Designing a minibinder against an HxlR family transcriptional regulator

The difficulty with this site is that it is greasy and charged at once. The target here is an HxlR family transcriptional regulator from the Terrabacteria group, a family of bacterial DNA-binding proteins. One of its helices offers Leu74, Val77, Ala80, Leu81 and Trp84, a strip that wants nonpolar partners. Around that strip lie charges of both signs: Arg7, Arg9 and Arg47, but also Asp48, Glu70 and Asp83. A binder has to bury the first group without leaving the second unanswered or facing its own charge.

Target sequence: MDVIGGRWRSVILSRLKEGVCRYGELRRRTPGISEKMLSQRLRELERDGLITRRDQGTVPPHVEYELTEEGRSLAPVLQALYDWGVGRAARTGTAIGS

The binder is an 87-residue helical minibinder that meets the target with helix 1 and helix 4. In the starting model, its Ala8, Leu75, Ala78, Leu79, Ile82 and Leu85 cover the greasy strip, while its Lys18, Tyr19 and Lys65 reach the acidic Glu69 and Glu70.

Starting design: SFAKLEEAFESLIKMLAKYGDPKVVDDARKAAKEYFKTGKKSDLKAAKDAFKALIDNIKKRKPGKRKLAELAAPLANALFRILSLQQ

The two are predicted to dock like this:
Amino acid sequence: MDVIGGRWRSVILSRLKEGVCRYGELRRRTPGISEKMLSQRLRELERDGLITRRDQGTVPPHVEYELTEEGRSLAPVLQALYDWGVGRAARTGTAIGS
Amino acid sequence: SFAKLEEAFESLIKMLAKYGDPKVVDDARKAAKEYFKTGKKSDLKAAKDAFKALIDNIKKRKPGKRKLAELAAPLANALFRILSLQQ
């Protein structure tokens, strides 16, 4: 079975579990992700109610991200599914979608 | 591991418990626990049915949480499938 939500949703939730992050901090702590992909995953997580996005309204822009209570509850679910998918792919040689 | 999958399922149902009717939540929790104990196909079906009932209950009780419930359903189905393959 394929991993639901891909690697990056799980990694992003893991970083936010450690505390509130600005966009730049989150980008640095998720090396290998493109800006387009990071932005897309953050919008998906916010849409799904797993993170909160706060725009401080400053110049230059200061946007922070934080887990919701639901995000904290679903992070281990997404991690478990991703971990199983990686393990299955290694045993079968099937590529894991992100 | 099997323990991590059980923990994931417990985390999922704990989150849903905030929004579901307590009896429906309790039924789902008990059915899942019985499946984890026995590994029987009949218990898996009961757990899946009880979880579906919980999802439907939340959608009806808390319309503002419909999207969260709709996200939770495929995650639960994925967890049940993986658990059944470990049996």
């Amino acid at each position: 079975m394929d991993v639901i939500g891909g690697r990056w949703r799980s990694v992003i939730l893991s970083r936010l579990k450690e505390g509130v992050c600005r966009y730049g901090e989150l980008r640095r702590r998720t090396p290998g992700i493109s800006e387009k992909m990071l932005s897309q995953r953050l919008r998906e997580l916010e849409r799904d109610g797993l993170i909160t996005r706060r725009d401080q309204g400053t110049v230059p822009p200061h946007v922070e991200y934080e887990l919701t209570e639901e995000g904290r509850s679903l992070a281990p679910v997404l991690q478990a599914l991703y971990d199983w998918g990686v393990g299955r792919a290694a045993r079968t040689g099937t590529a894991i979608g992100s | 591991s099997f323990a991590k999958l059980e923990e994931a399922f417990e985390s999922l149902i704990k989150m849903l418990a905030k929004y579901g009717d307590p009896k429906v939540v309790d039924d789902a929790r008990k059915a899942a626990k019985e499946y984890f104990k026995t590994g029987k196909k009949s218990d898996l079906k009961a757990a899946k049915d009880a979880f579906k009932a919980l999802i439907d209950n939340i959608k009806k009780r808390k319309p503002g949480k419909r999207k969260l419930a709709e996200l939770a359903a495929p995650l639960a189905n994925a967890l049940f499938r993986i658990l059944s393959l470990q049996q």

All structures and effects below come from a prediction model, not from measurements, and real binding may differ. Each candidate is compared with the working design, meaning the best one so far.

1. The first candidate carries one substitution, A78R, in the middle of helix 4. Predicted affinity stays about the same, so the working design is unchanged. Ala78 rests against the target's Met1 and Leu81; Arg78 keeps Leu81 but loses Met1. The long side chain can probably lay its nonpolar part on Leu81, but its charge finds no partner here.

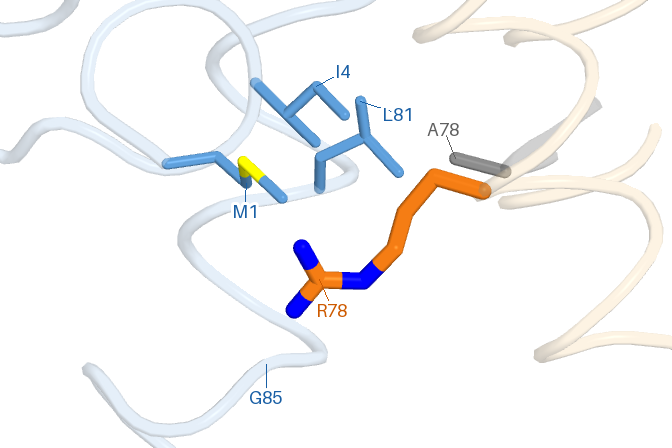
Close-up of A78R, old side chain gray, new one orange, with the target's Met1, Ile4, Leu81 and Gly85 in blue. The close-ups each come from a single predicted structure, whose polar contacts are dashed; a bond that most other predictions lack is treated as absent in the text.

2. Next comes P74D, also on helix 4. Predicted affinity increases greatly, and Asp74 joins the working design. Pro74 has no lasting contact with the target. Asp74 only grazes Gly6 and Arg9, but the whole binder settles differently: Glu7 and Ser11 now pack against Pro76, and Leu68 against Leu50, while Lys18 and Lys65 give up their salt bridges. An acid near the target's arginines is a plausible reason, though the direct contact is thin.

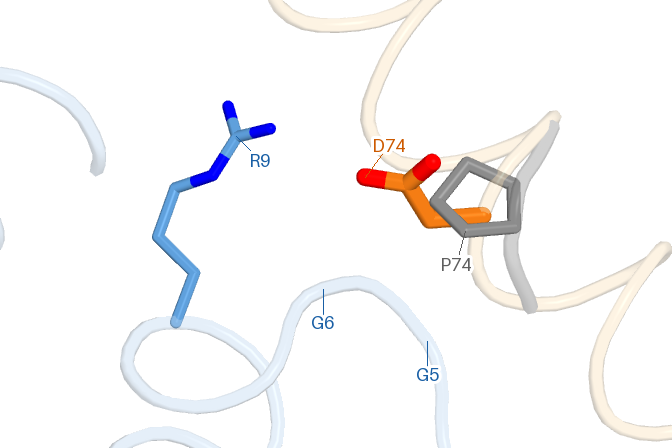
Close-up of P74D, with the old binder laid onto the new pose, near the target's Gly5, Gly6 and Arg9.

3. This candidate pairs L5Y with K14N, both on helix 1. Predicted affinity increases, and both substitutions are kept. Leu5 hardly meets the target's Ala80, whereas Tyr5 packs against it. Residue 14 has no lasting contact before or after. The larger aromatic ring probably covers more of the greasy strip, but the two changes are not separated.

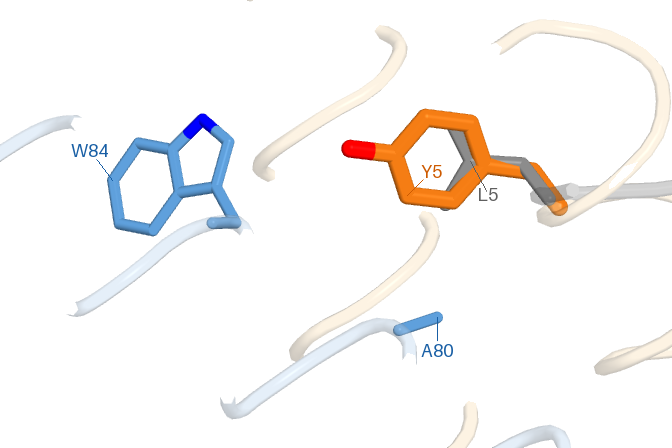
Close-up of L5Y beside the target's Ala80 and Trp84.

4. Three substitutions arrive together: M15L and Y19R on helix 1, and A78R again on helix 4. Predicted affinity increases, and all three enter the working design. Leu15 keeps Met15's packing on Glu70 and Leu74. Residue 19 trades a hydrogen bond to Glu70 for a salt bridge. Arg78 packs on Arg7 and Leu81 and hydrogen-bonds to Ser10, despite sitting near the like charge of Arg7. The added polar contacts may help, but no single change can take the credit.

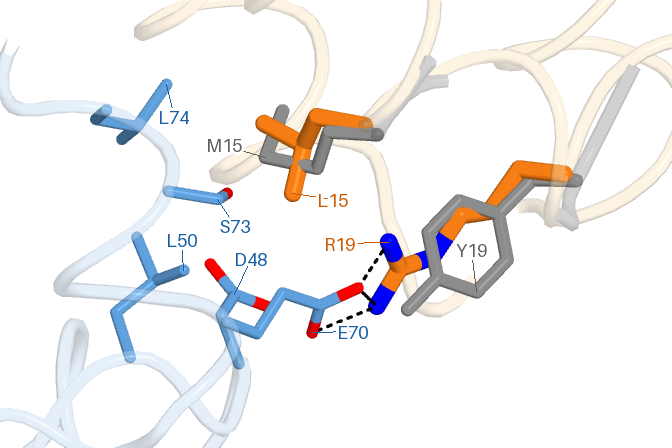
Close-up of M15L and Y19R near the target's Asp48, Leu50, Glu70, Ser73 and Leu74.

5. Here E7D and L12F on helix 1 are combined with R78Q on helix 4. Predicted affinity decreases sharply, and the working design stands. Asp7 loses Glu7's packing on Pro76, and Gln78 keeps Leu81 but loses Arg7 and Ser10. Phe12 does pack on Leu74 and Val77, which Leu12 only brushes. The binder also shifts, perhaps because the bulkier ring needs more room.

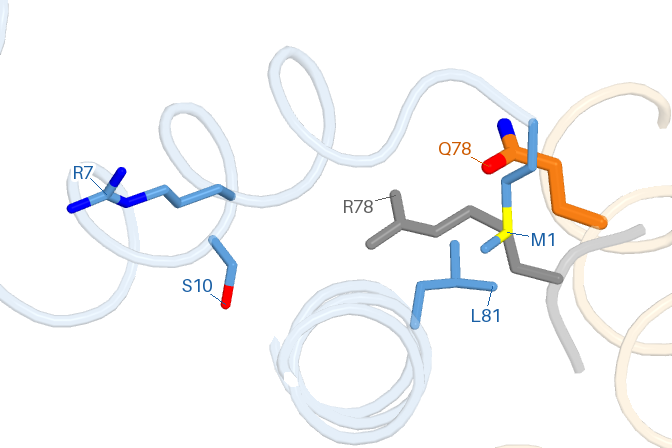
Close-up of R78Q near the target's Met1, Arg7, Ser10 and Leu81.

6. All three substitutions now fall on helix 4: E70P, D74P and L79I. Predicted affinity decreases sharply, so none is kept. In the working design, the binder's Asp74 forms a salt bridge with the target's Arg7, which Pro74 cannot do. Ile79 only grazes Val77 and Leu81, where Leu79 packs on Leu81. The binder's Glu70 merely touches Arg9, and Pro70 touches nothing. Losing the acid at 74 is a likely part of the cost, alongside a shifted pose.

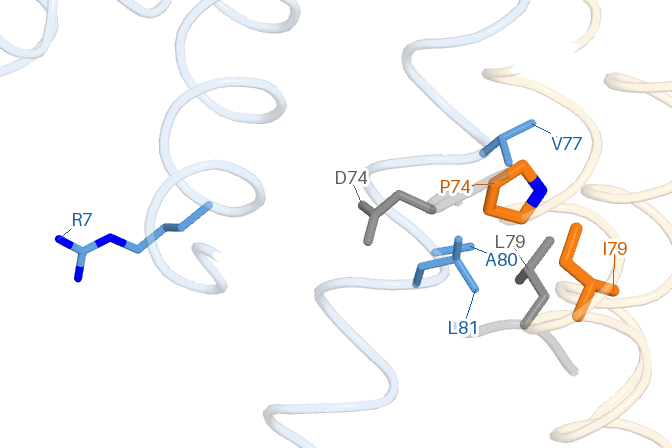
Close-up of L79I and D74P near the target's Arg7, Val77, Ala80 and Leu81.

7. This candidate combines A8W on helix 1, G64Q in the loop before helix 4, and L68R on helix 4. Predicted affinity decreases sharply, and the working design is retained. Trp8 moves from Val77 to Ala80 and Leu81, while Tyr5 loses Ala80 and Lys4 loses its salt bridge with Asp83. Arg68 gives up Leu68's packing on Asp48 and Leu50. A small residue at 8 probably lets helix 1 sit close, and the large indole may push it away.

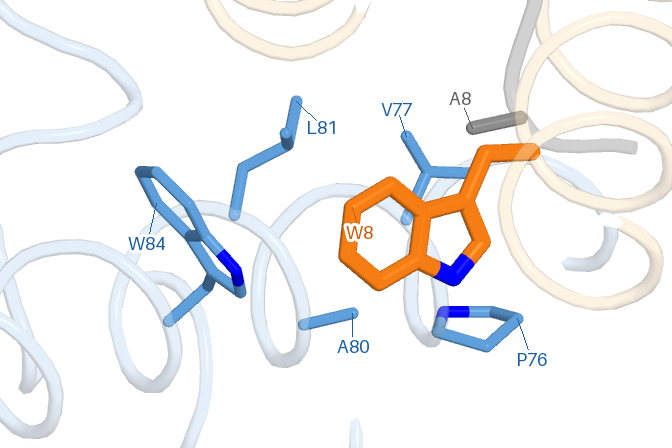
Close-up of A8W near the target's Pro76, Val77, Ala80, Leu81 and Trp84.

8. L75S and L79P both alter the greasy face of helix 4. Predicted affinity decreases sharply, and neither is kept. Leu75 packs on Val77 and Leu79 on Leu81 in the working design. The model cannot place this variant reliably, so its new contacts can't be read. A polar serine and a helix-disrupting proline are both poor replacements on this face.

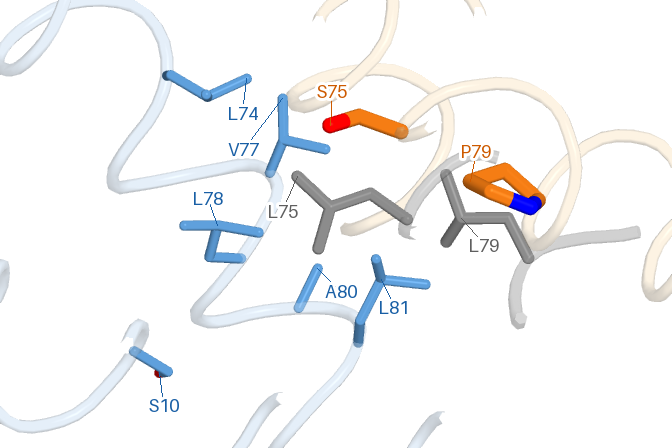
Close-up of L75S and L79P near the target's Ser10, Leu74, Val77, Leu78, Ala80 and Leu81.

9. Helix 4 is changed again, with L68D, L71F and L75I. Predicted affinity decreases sharply, leaving the working design as it was. Leu68 packs on Asp48 and Leu50, and its backbone hydrogen-bonds to Asp48; Leu71 packs on Arg9, and Leu75 on Val77. No dependable placement emerges for the variant. Asp68 would put a negative charge beside the target's Asp48, a probable source of repulsion, but the three effects can't be divided.

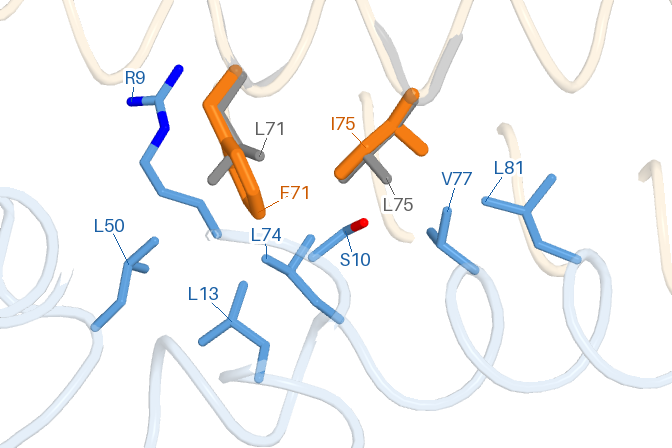
Close-up of L71F and L75I, laid onto the earlier design's pose, near the target's Arg9, Ser10, Leu13, Leu50, Leu74, Val77 and Leu81.

10. L12W on helix 1 is joined by L71D on helix 4. Predicted affinity decreases sharply, and both are dropped. Leu12 lightly touches Leu74 and Val77, while Leu71 packs on Arg9. The variant has no trustworthy pose. An acid might seem suited to Arg9, but Asp71 is short and polar, and probably gives up nonpolar burial.

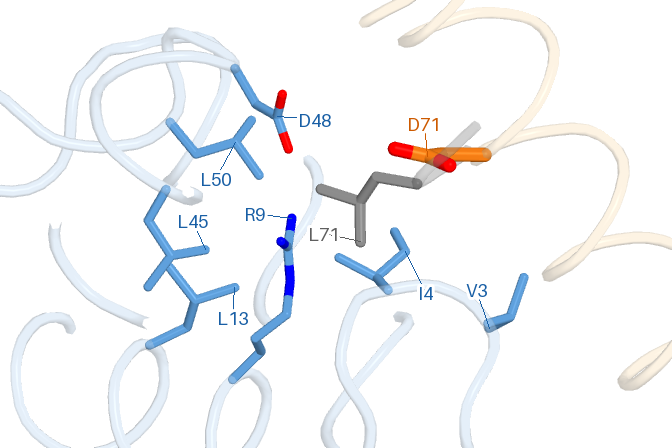
Close-up of L71D near the target's Val3, Ile4, Arg9, Leu13, Leu45, Asp48 and Leu50.

11. L75Y and L85F place two aromatic rings on helix 4. Predicted affinity decreases, though not drastically, and the working design stays. Tyr75 gains contacts: it packs on Ser10, Val77, Leu78 and Leu81 and hydrogen-bonds to Ser10. Arg78, however, loses its own hydrogen bond to Ser10. Phe85 still packs on Trp84. The larger Tyr75 may be competing with Arg78 for Ser10.

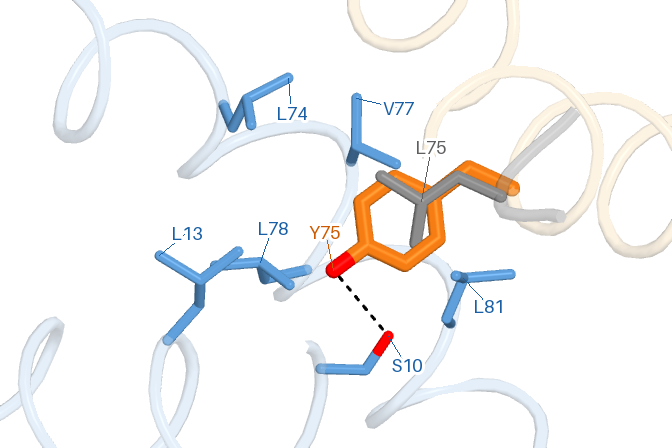
Close-up of L75Y near the target's Ser10, Leu13, Leu74, Val77, Leu78 and Leu81.

12. Y5W on helix 1, K65P in the loop and L71E on helix 4 are tested together. Predicted affinity decreases sharply, and none is carried forward. Tyr5 packs on Ala80, Lys65 only skims Arg47 and Asp48, and Leu71 packs on Arg9. The model offers no reliable pose, so the contacts don't say which change matters most. Glu71 does add a charge where a greasy side chain had been.

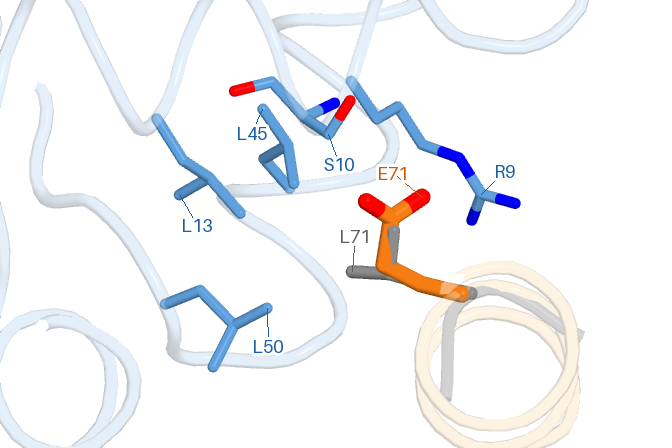
Close-up of L71E, laid onto the earlier design's pose, near the target's Arg9, Ser10, Leu13, Leu45 and Leu50.

13. Y5F and R19Q on helix 1 come with G64K in the loop. Predicted affinity decreases sharply, so the working design holds. Phe5 keeps Ala80 and adds Trp84, which looks favorable by itself. But Gln19 has no lasting contact, Lys18 also loses its salt bridge with Glu70, and the binder shifts away from Pro76. Leaving the target's Glu70 without these partners is a likely part of the cost.

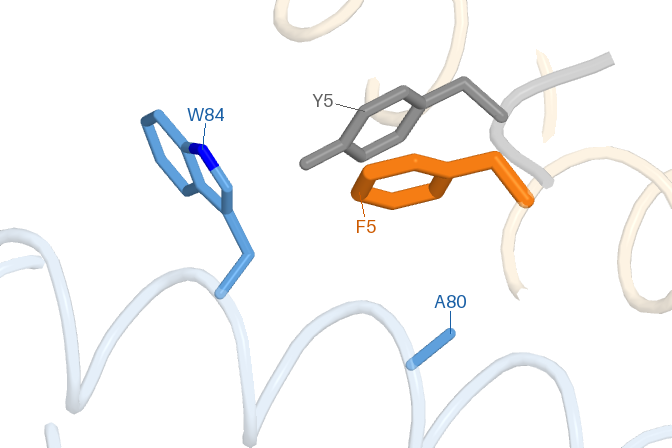
Close-up of Y5F near the target's Ala80 and Trp84.

14. Y5H and L12N both make helix 1 more polar. Predicted affinity decreases sharply, and both are rejected. Tyr5 packs on Ala80, and Leu12 brushes Leu74 and Val77. The variant cannot be placed with confidence. Asn12 is probably a poor match for those two nonpolar neighbors.

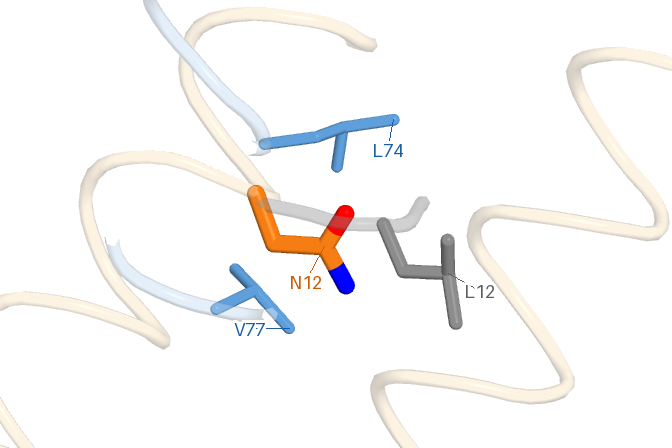
Close-up of L12N near the target's Leu74 and Val77.

15. K4D on helix 1 is combined with G64E in the loop and E70M on helix 4. Predicted affinity decreases sharply, and the working design remains. Lys4 packs on Ala80 and forms a salt bridge with Asp83; Asp4 barely reaches Ala80. Glu64 and Met70 have no lasting contacts, and the pose shifts. Reversing the charge opposite Asp83 probably turns attraction into repulsion.

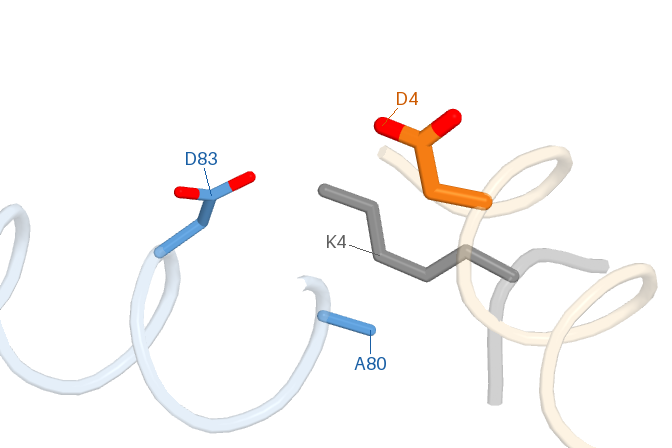
Close-up of K4D near the target's Ala80 and Asp83.

16. L12S on helix 1 is paired with I82L on helix 4. Predicted affinity decreases sharply, and neither is kept. Leu12 has only light contact with Leu74 and Val77, while Ile82 packs on Trp84. With no dependable pose, the contacts don't explain the size of the drop. Ser12 is smaller and more polar, whereas Leu82 is still greasy.

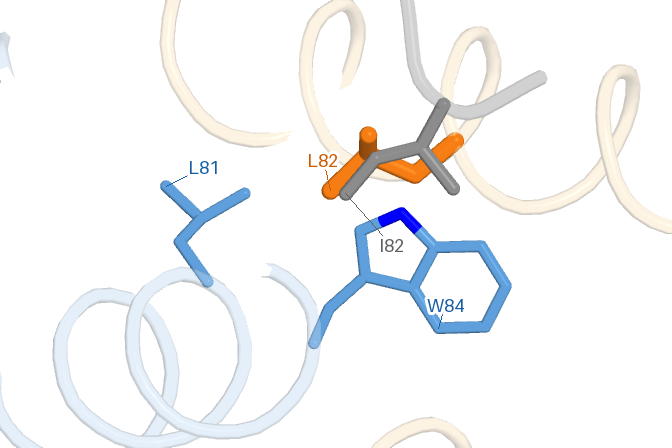
Close-up of I82L near the target's Leu81 and Trp84.

17. A single substitution, R19Y, restores the original residue on helix 1. Predicted affinity is essentially level, and Arg19 stays in the working design. The salt bridge with Glu70 becomes a hydrogen bond. Either side chain gives Glu70 a polar partner, which probably explains the tie.

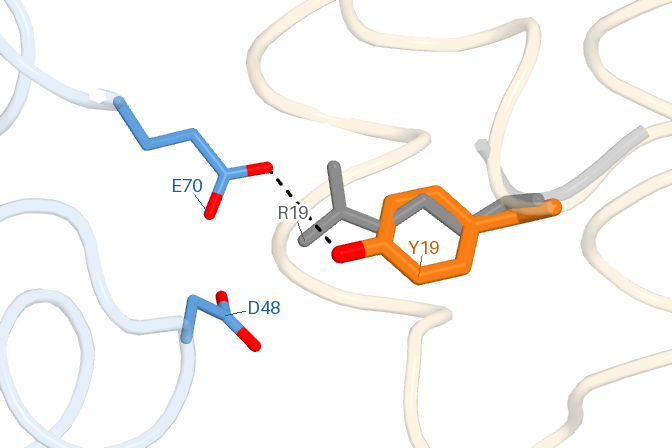
Close-up of R19Y near the target's Asp48 and Glu70.

18. L71I is another lone change, on helix 4. Predicted affinity decreases sharply, and Leu71 is retained. Ile71 packs on Asp48 and Leu50 instead of Arg9. Nearby, Lys67 loses its backbone hydrogen bond to Arg9 and its packing on Glu44, and Lys18 loses its salt bridge with Glu70. Both residues are nonpolar and equal in size, so the branched shape of isoleucine is the likely problem.

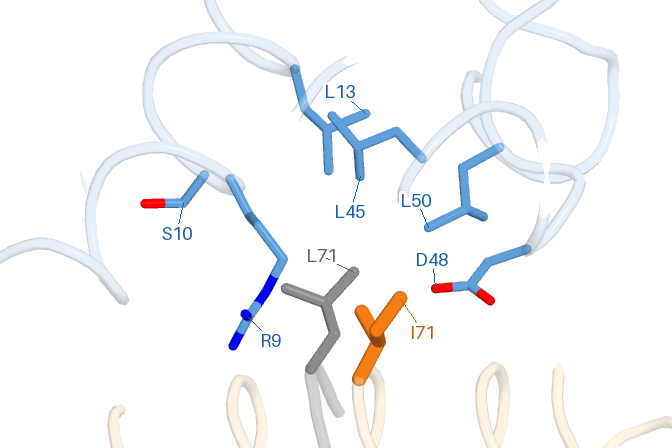
Close-up of L71I near the target's Arg9, Ser10, Leu13, Leu45, Asp48 and Leu50.

19. L68I and R78K both fall on helix 4. Predicted affinity decreases, and the working design is unchanged. Ile68 still packs on Asp48 and Leu50 but loses the backbone hydrogen bond to Asp48. Lys78 keeps Leu81 but loses Arg7 and Ser10. Keeping the positive charge at 78 is evidently not enough to keep Arg78's contacts.

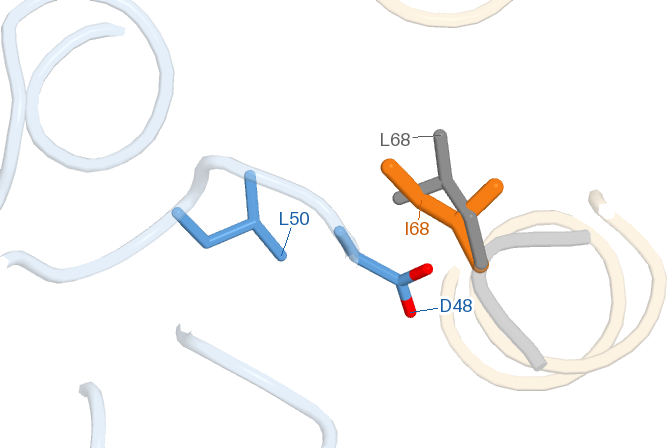
Close-up of L68I near the target's Asp48 and Leu50.

The best design overall is therefore the working design reached with candidate 4. It differs from the start by L5Y, K14N, M15L, Y19R, P74D and A78R, and its predicted affinity is far higher.

Final design: SFAKYEEAFESLINLLAKRGDPKVVDDARKAAKEYFKTGKKSDLKAAKDAFKALIDNIKKRKPGKRKLAELAADLANRLFRILSLQQ

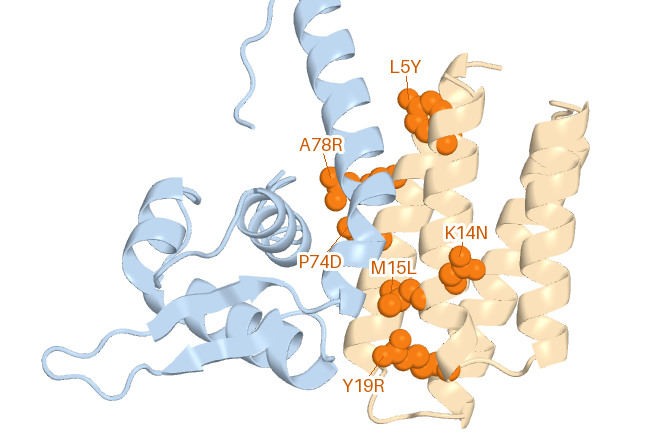
The whole final complex, target pale blue and binder pale orange, with the side chains that differ from the start shown as orange spheres.

What does this target want from a binder? The predictions favor a nonpolar ridge on helix 4. Leu71 is the firmest lesson, since even isoleucine alone is costly there. Leu75, Leu79, Ile82 and Leu85 cover Val77, Leu81 and Trp84, and Leu68 covers Leu50; changes at these positions all lower the prediction, but always in company, so their separate costs are uncertain.

Around that ridge, charges should be matched. Asp74 suits the arginine side of the site and is the clearest single gain. Lys4 faces Asp83, and Lys18 faces Glu70. Position 19 accepts Arg or Tyr equally well, while Gln appears only in a failed combination. Arg78 makes no difference in the starting design but belongs to a later improved set, and neither Gln nor Lys reproduces its contacts.

On helix 1, Tyr5 covers Ala80 and small Ala8 fits against Val77. Trp, Phe and His at 5, and Trp at 8, appear only in weaker combinations. The predictions advise against acids beside Asp48 or Asp83, proline within helix 4, and polar residues on its greasy face. They also caution that extra contacts, as with Tyr75, do not guarantee a better design.